The starting design is a 119-residue nanobody (VHH) directed at bL21, a protein of the large subunit of the bacterial ribosome. None of the binders described here has been made or tested, and all structures and binding effects are predictions.

Target sequence: MFAVIRTGGKQYRVAENDVIKIEKLAGEPGDAVSFGEVLMIGGEGDAKIGAPLVEGATVQAEVVEQMRNKKVIIFKKRRRQNSRRKNGHRQHQSIVRITGISA

Starting nanobody sequence: DVQLVESGGGLVQAGGSLRLSCAASGFTSEPIAMYWGRQAPGKGREWVSGIVVEFDLTAYASSVKGRFTISRDNAKNTLYLQMNNLKPEDTALYYCARADNGPTLFHYWGQGTQVTVSS

Predicted structure:
């Protein structure tokens, strides 16, 4: 069973026990959070796609970590050149683990 | 002005096929989701099929699964519903709808196109 949720203006396809990195939300590691904007639930029986949200559906999660984004990005080897060098930008993100999907 | 216009409906015998189109115009961003619904005389609206655009995930009501196929043509900004093996109980006004990502989710739908399946 999976769900598609919208949080922070972005969409994520998730299943129970997935660990995902999303736009930052409040909370400390271990805190429970709930996502109420569920666009779809599928994977078992009949799928439900909302119009626009699946009514009554929620996705539960637990905050694992709060973080500022890493560098990386920088390195993507700019293939051809180094003429630019600053391209990575800082993002504030939360890592959460999905603990349940409820319809 | 944003607009959704359905076409492709008509009268068809049971067992026949129709392809509905939904042309979108005036929208400045990609939709989050698009769907077909229908309303038969004397009944409420029934969700038929939908697509979550970012992941290209589709779903169908159990009554149409295996007979109907939803698809999109991004270049033409058009949603389709291919309806095969039509039955009299598929007779309804078919509506296209879409949800857009704004400050809140906006939901738009068209006027509908009539499908009548004779037995």
């Amino acid at each position: 069973m999976f769900a598609v949720i919208r949080t922070g203006g972005k969409q994520y396809r998730v299943a129970e026990n997935d660990v995902i990195k999303i736009e930052k939300l409040a909370g400390e590691p271990g805190d429970a959070v709930s996502f109420g904007e569920v666009l779809m639930i599928g994977g078992e029986g009949d799928a439900k796609i909302g119009a626009p949200l699946v009514e009554g559906a929620t996705v539960q999660a637990e905050v694992v970590e709060q973080m500022r984004n890493k560098k990386v990005i920088i390195f993507k080897k700019r293939r051809r050149q180094n003429s630019r060098r600053k391209n990575g930008h800082r993002q504030h993100q939360s890592i959460v683990r999905i603990t349940g999907i409820s319809a | 002005d944003v607009q959704l216009v359905e076409s492709g409906g008509g009268l068809v015998q049971a067992g026949g096929s129709l392809r509905l189109s939904c042309a979108a115009s005036g929208f400045t961003s990609e939709p989050i989701a698009m769907y077909w619904g229908r309303q038969a005389p004397g009944k409420g609206r029934e969700w038929v099929s939908g697509i979550v655009v970012e992941f290209d995930l589709t779903a169908y009501a159990s009554s149409v699964k295996g007979r109907f196929t939803i698809s999109r043509d991004n270049a033409k900004n058009t949603l389709y519903l291919q309806m095969n093996n039509l039955k009299p109980e598929d007779t309804a006004l078919y509506y296209c709808a879409r949800a857009d990502n704004g400050p809140t989710l906006f939901h738009y739908w068209g006027q509908g196109t009539q499908v009548t399946v004779s037995s």

Numbering is sequential along each chain and follows no antibody scheme. All three complementarity-determining regions (CDRs) meet the target. In CDR2, F55 lies against target strand residues V4, Q11, Y12 and R13, with L57 against F2, R13 and M40. Binder E54 hydrogen-bonds to target Q11, V52 contacts target M40 and I49, and A59 and framework W47 also touch I49.

In CDR1, I32 rests on target L39 and Y35 on target A51. In CDR3, A99, L105 and H107 together cover the target loop from A51 to L53, and L105 also meets target R6. Binder N101 hydrogen-bonds to target R6 and the G9 backbone, while the backbone of binder G102 also bonds to R6.

## Step 1: V52T

The binder bearing V52T is predicted to stick to the target less well than the starting design. Valine sits against target M40 and I49, whereas the variant has no reliable placement. Threonine is similar in shape, so the likely cost is a hydroxyl group beside nonpolar side chains. V52 stays.

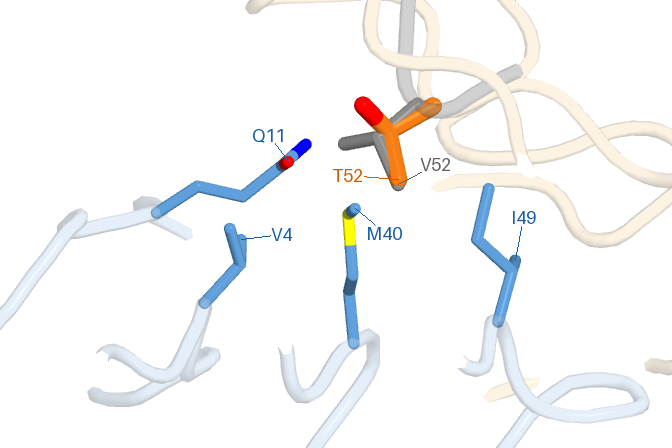
V52T with target V4, Q11, M40 and I49, showing the old side chain in gray, the new one in orange and target residues in blue. Only one of the repeated predictions is pictured each time, with dashes for its possible hydrogen bonds; only those that persist from model to model count as bonds in the text.

## Step 2: Y35F and T58L

With Y35F and T58L, predicted binding moves downward, and neither is kept. F35 preserves the contact with target A51. In CDR2, T58 grazes target M40 and I49, while L58 grazes only M40. These small differences do not explain the decline.

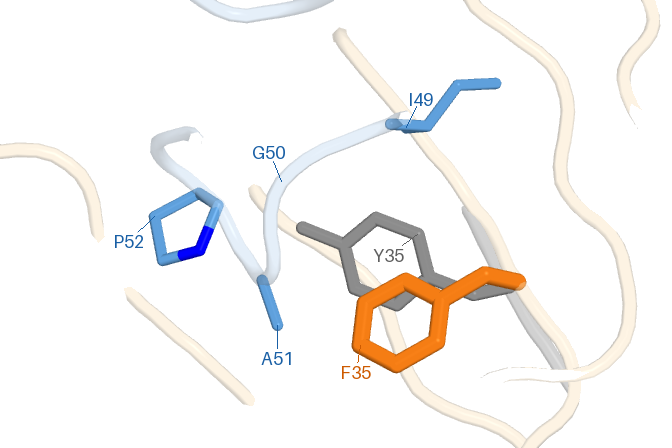
Y35F with target I49, G50, A51 and P52.

## Step 3: H107R

The H107R variant shows essentially unchanged binding in the model. Arginine keeps the contacts with target A51 and P52 and adds a hydrogen bond to the A51 backbone, but binder W47 loses target I49. Gain and loss may cancel, and H107 stays.

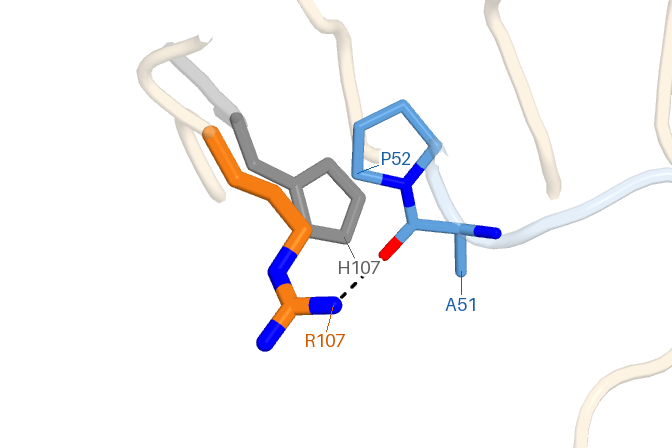
H107R with target A51 and P52.

## Step 4: Y35R and F55Q

With Y35R and F55Q, the binder is predicted to underperform the best design so far by a wide margin. It cannot be placed with confidence, and both substitutions are dropped. Glutamine removes the ring covering target V4 and Q11 to R13, while arginine brings charge toward nonpolar target A51. Either could be responsible.

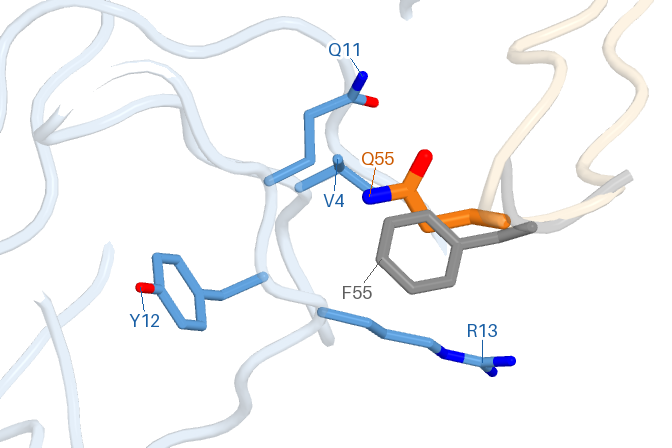
F55Q, laid onto the earlier design's pose, with target V4, Q11, Y12 and R13.

## Step 5: A99I

One would expect the A99I variant to bind more tightly than the best design so far. Position 99 still contacts target P52, and binder I32 gains a contact with target Q11. The larger nonpolar side chain plausibly fits more closely against the proline ring. A99I is carried forward. In this design's model, binder A59 also touches target A47, and framework K65 forms a salt bridge with target D46.

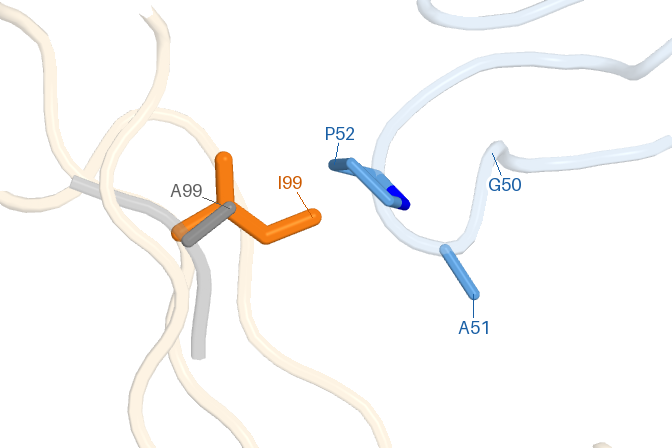
A99I with target G50, A51 and P52.

## Step 6: A59D and I99V

For the variant with A59D and I99V, the modelled interface binds far worse, and no dependable pose emerges. Binder A59 lies against target A47 and I49, where a carboxylate would probably shed water without finding a charged partner. Valine also shortens the side chain facing target P52, so the effects cannot be separated. Neither is kept.

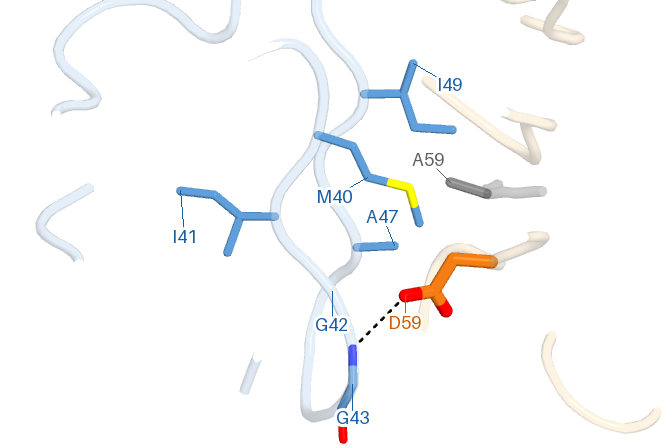
A59D with target M40, I41, G42, G43, A47 and I49.

## Step 7: P103G

The binder bearing P103G is predicted to hold the target less well than the best design so far. Proline and glycine both only brush target R6, so contacts offer no explanation. Glycine may loosen a CDR3 conformation that proline restrains. P103 stays.

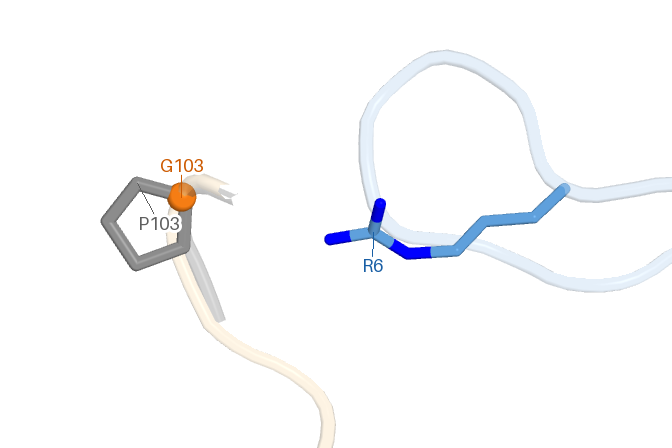
P103G with target R6.

## Step 8: H107Y

H107Y shifts predicted binding downward. Histidine rests on target A51, whereas tyrosine finds no lasting contact, and the salt bridge from binder K65 to target D46 disappears. The larger ring may fit poorly beside this loop, and it is not kept.

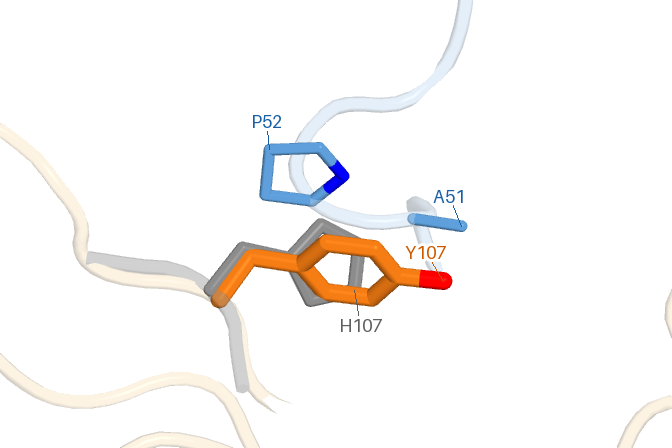
H107Y with target A51 and P52.

## Step 9: Y35T and V52I

The variant with Y35T and V52I shows about the same computed binding as the best design so far. T35 gives up target A51 and only skims I49, while I52 keeps valine's contacts with target M40 and I49. Binder W47 replaces A59 against target A47, and the K65 salt bridge is lost. Isoleucine may offset the missing ring, but neither substitution is tested alone, and neither is carried forward.

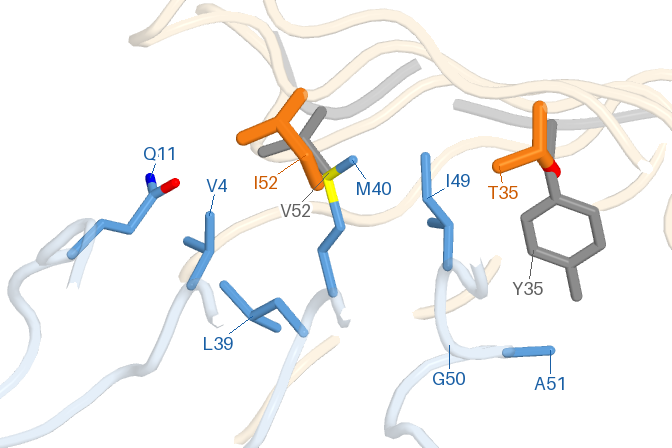
V52I and Y35T with target V4, Q11, L39, M40, I49, G50 and A51.

## Step 10: N101D and H107D

With N101D and H107D, the binder is predicted to underperform the best design so far. D101 forms a salt bridge with target R6 but loses the hydrogen bond to the G9 backbone, perhaps because aspartate lacks asparagine's amide donor. D107 scarcely reaches target A51, and binder I32 loses target Q11. The new charge pair apparently does not cover these losses, and both substitutions are dropped.

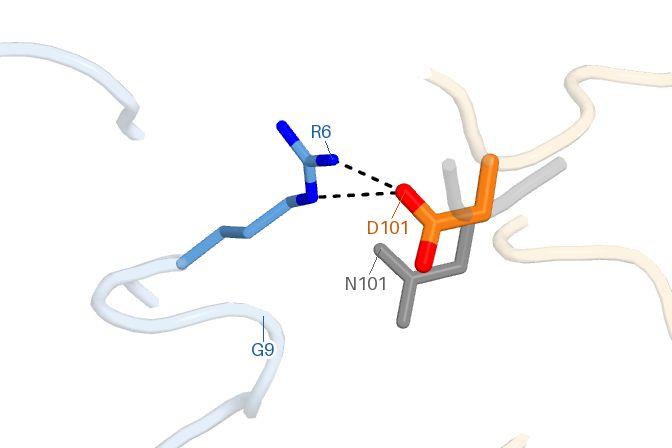
N101D with target R6 and G9.

## Step 11: Y35S

One would expect the Y35S variant to bind more weakly than the best design so far. Serine makes no persistent contact, probably being too short to reach target A51 as tyrosine does. Binder K65 also loses target D46. Y35 stays.

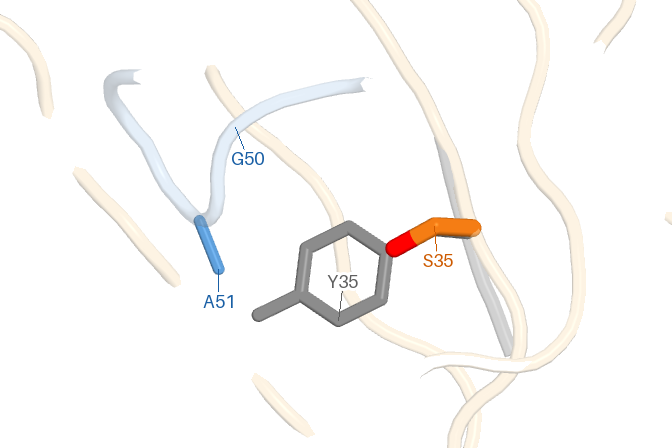
Y35S with target G50 and A51.

## Step 12: I99L and L105E

For the variant with I99L and L105E, the interface is predicted to bind far worse, with no trustworthy placement. Binder L105 lies against target R6, P52 and L53. Glutamate could in principle pair with R6, but probably suits the two nonpolar residues poorly. Leucine at 99 may also alter the fit against P52. Neither is kept.

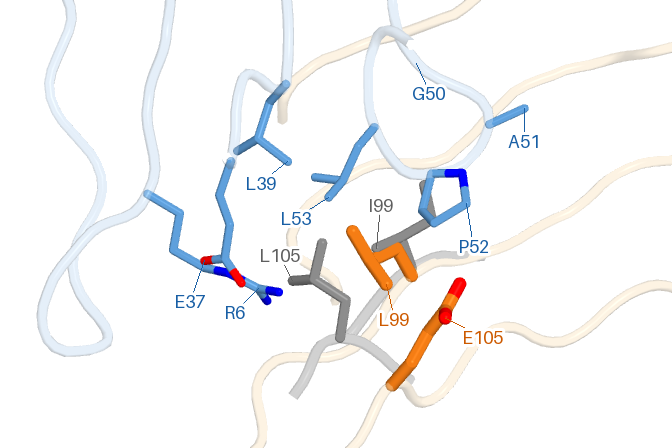
L105E and I99L with target R6, E37, L39 and G50 to L53.

## Step 13: E54L and H107R

The binder bearing E54L and H107R is predicted to stick better than the best design so far. L54 gives up glutamate's hydrogen bond to target Q11 but still lies against that residue. R107 trades histidine's packing against target A51 for a hydrogen bond to its backbone.

H107R alone is neutral in step 3, which hints that leucine helps, perhaps by being easier to bury than glutamate. That comparison involves a different background, however, so the gain belongs to the pair. Both are carried forward.

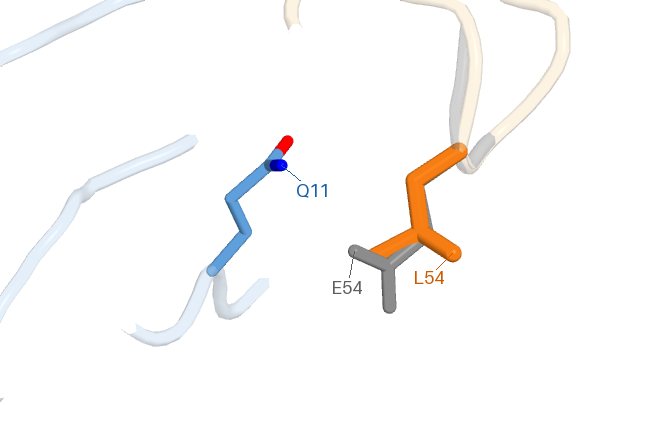
E54L with target Q11.

## Step 14: A33I

A33I moves predicted binding upward. Alanine at this CDR1 position has no consistent contact, whereas isoleucine reaches target L39, I49 and G50. It appears to fill unused nonpolar space between a target strand and loop, and it is carried forward.

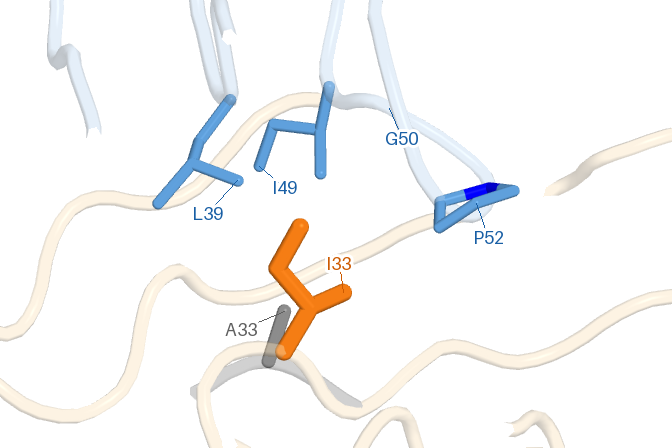
A33I with target L39, I49, G50 and P52.

## Step 15: I32V and R107E

The variant with I32V and R107E shows roughly unchanged binding in the model. V32 keeps target L39 but loses Q11. E107 loses the backbone hydrogen bond and only grazes target A51 and P52, while binder I99 gains a contact with A51. The lost interactions seem dispensable or compensated here. I32 and R107 stay.

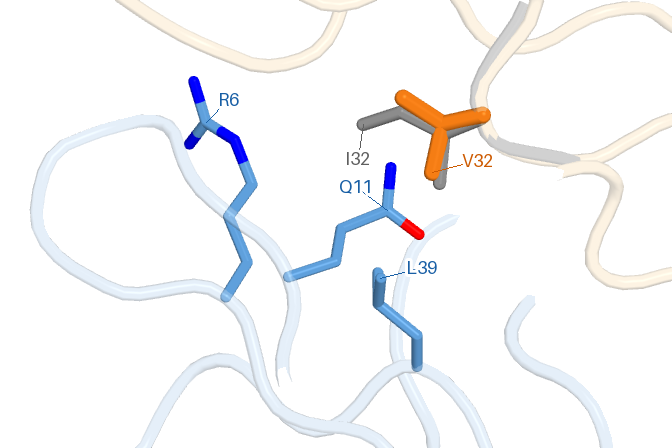
I32V with target R6, Q11 and L39.

## Step 16: I99T and N101D

With I99T and N101D, the binder is predicted to fall short of the best design so far. T99 still touches target P52, but is smaller and more polar. D101 again exchanges hydrogen bonds to target R6 and G9 for a salt bridge with R6, and binder R107 gains packing against target A51. Either substitution could account for the decline, and neither is kept.

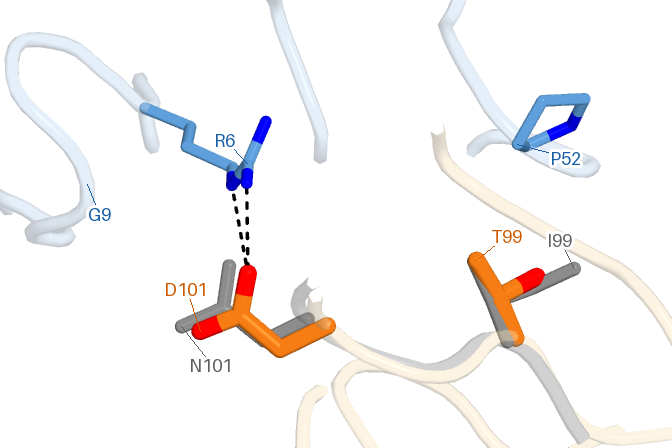
N101D and I99T with target R6, G9 and P52.

## Final design

The best design overall comes from step 14 and carries A33I, E54L, A99I and H107R. It is predicted to bind far better than the starting design, and its interface is modelled with confidence.

Final nanobody sequence: DVQLVESGGGLVQAGGSLRLSCAASGFTSEPIIMYWGRQAPGKGREWVSGIVVLFDLTAYASSVKGRFTISRDNAKNTLYLQMNNLKPEDTALYYCARIDNGPTLFRYWGQGTQVTVSS

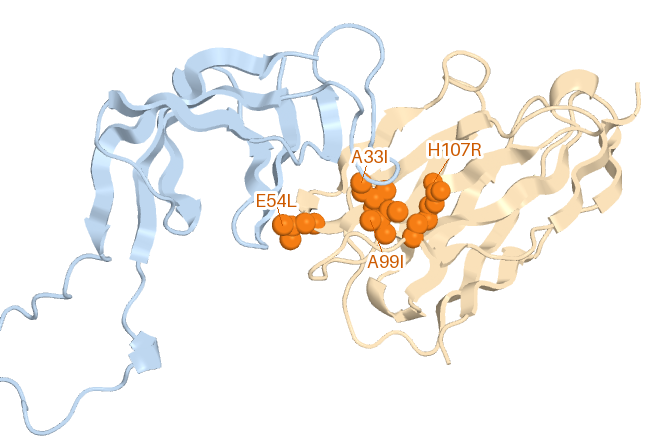
The final complex, with the target in pale blue, the binder in pale orange and side chains that differ from the start as orange spheres.

The predictions favor nonpolar coverage of target L39, M40 and the loop from I49 to L53. Isoleucines at binder positions 33 and 99 have the clearest support, since each helps as a single substitution. Binder I32, Y35, V52, A59 and L105 complete this surface, while L54, F55 and L57 cover the target strands around Q11 and R13. Polar contacts come from binder N101 and the G102 backbone around target R6, from K65 at target D46, and from R107 at target A51, although the last appears less critical.

The predictions disfavor threonine at binder position 52, serine at 35, glycine at 103 and tyrosine at 107. Paired substitutions suggest, less firmly, keeping an aromatic ring at 55 and a neutral amide at 101, and avoiding charge at 35, 59 and 105, where the binder faces largely nonpolar target surface.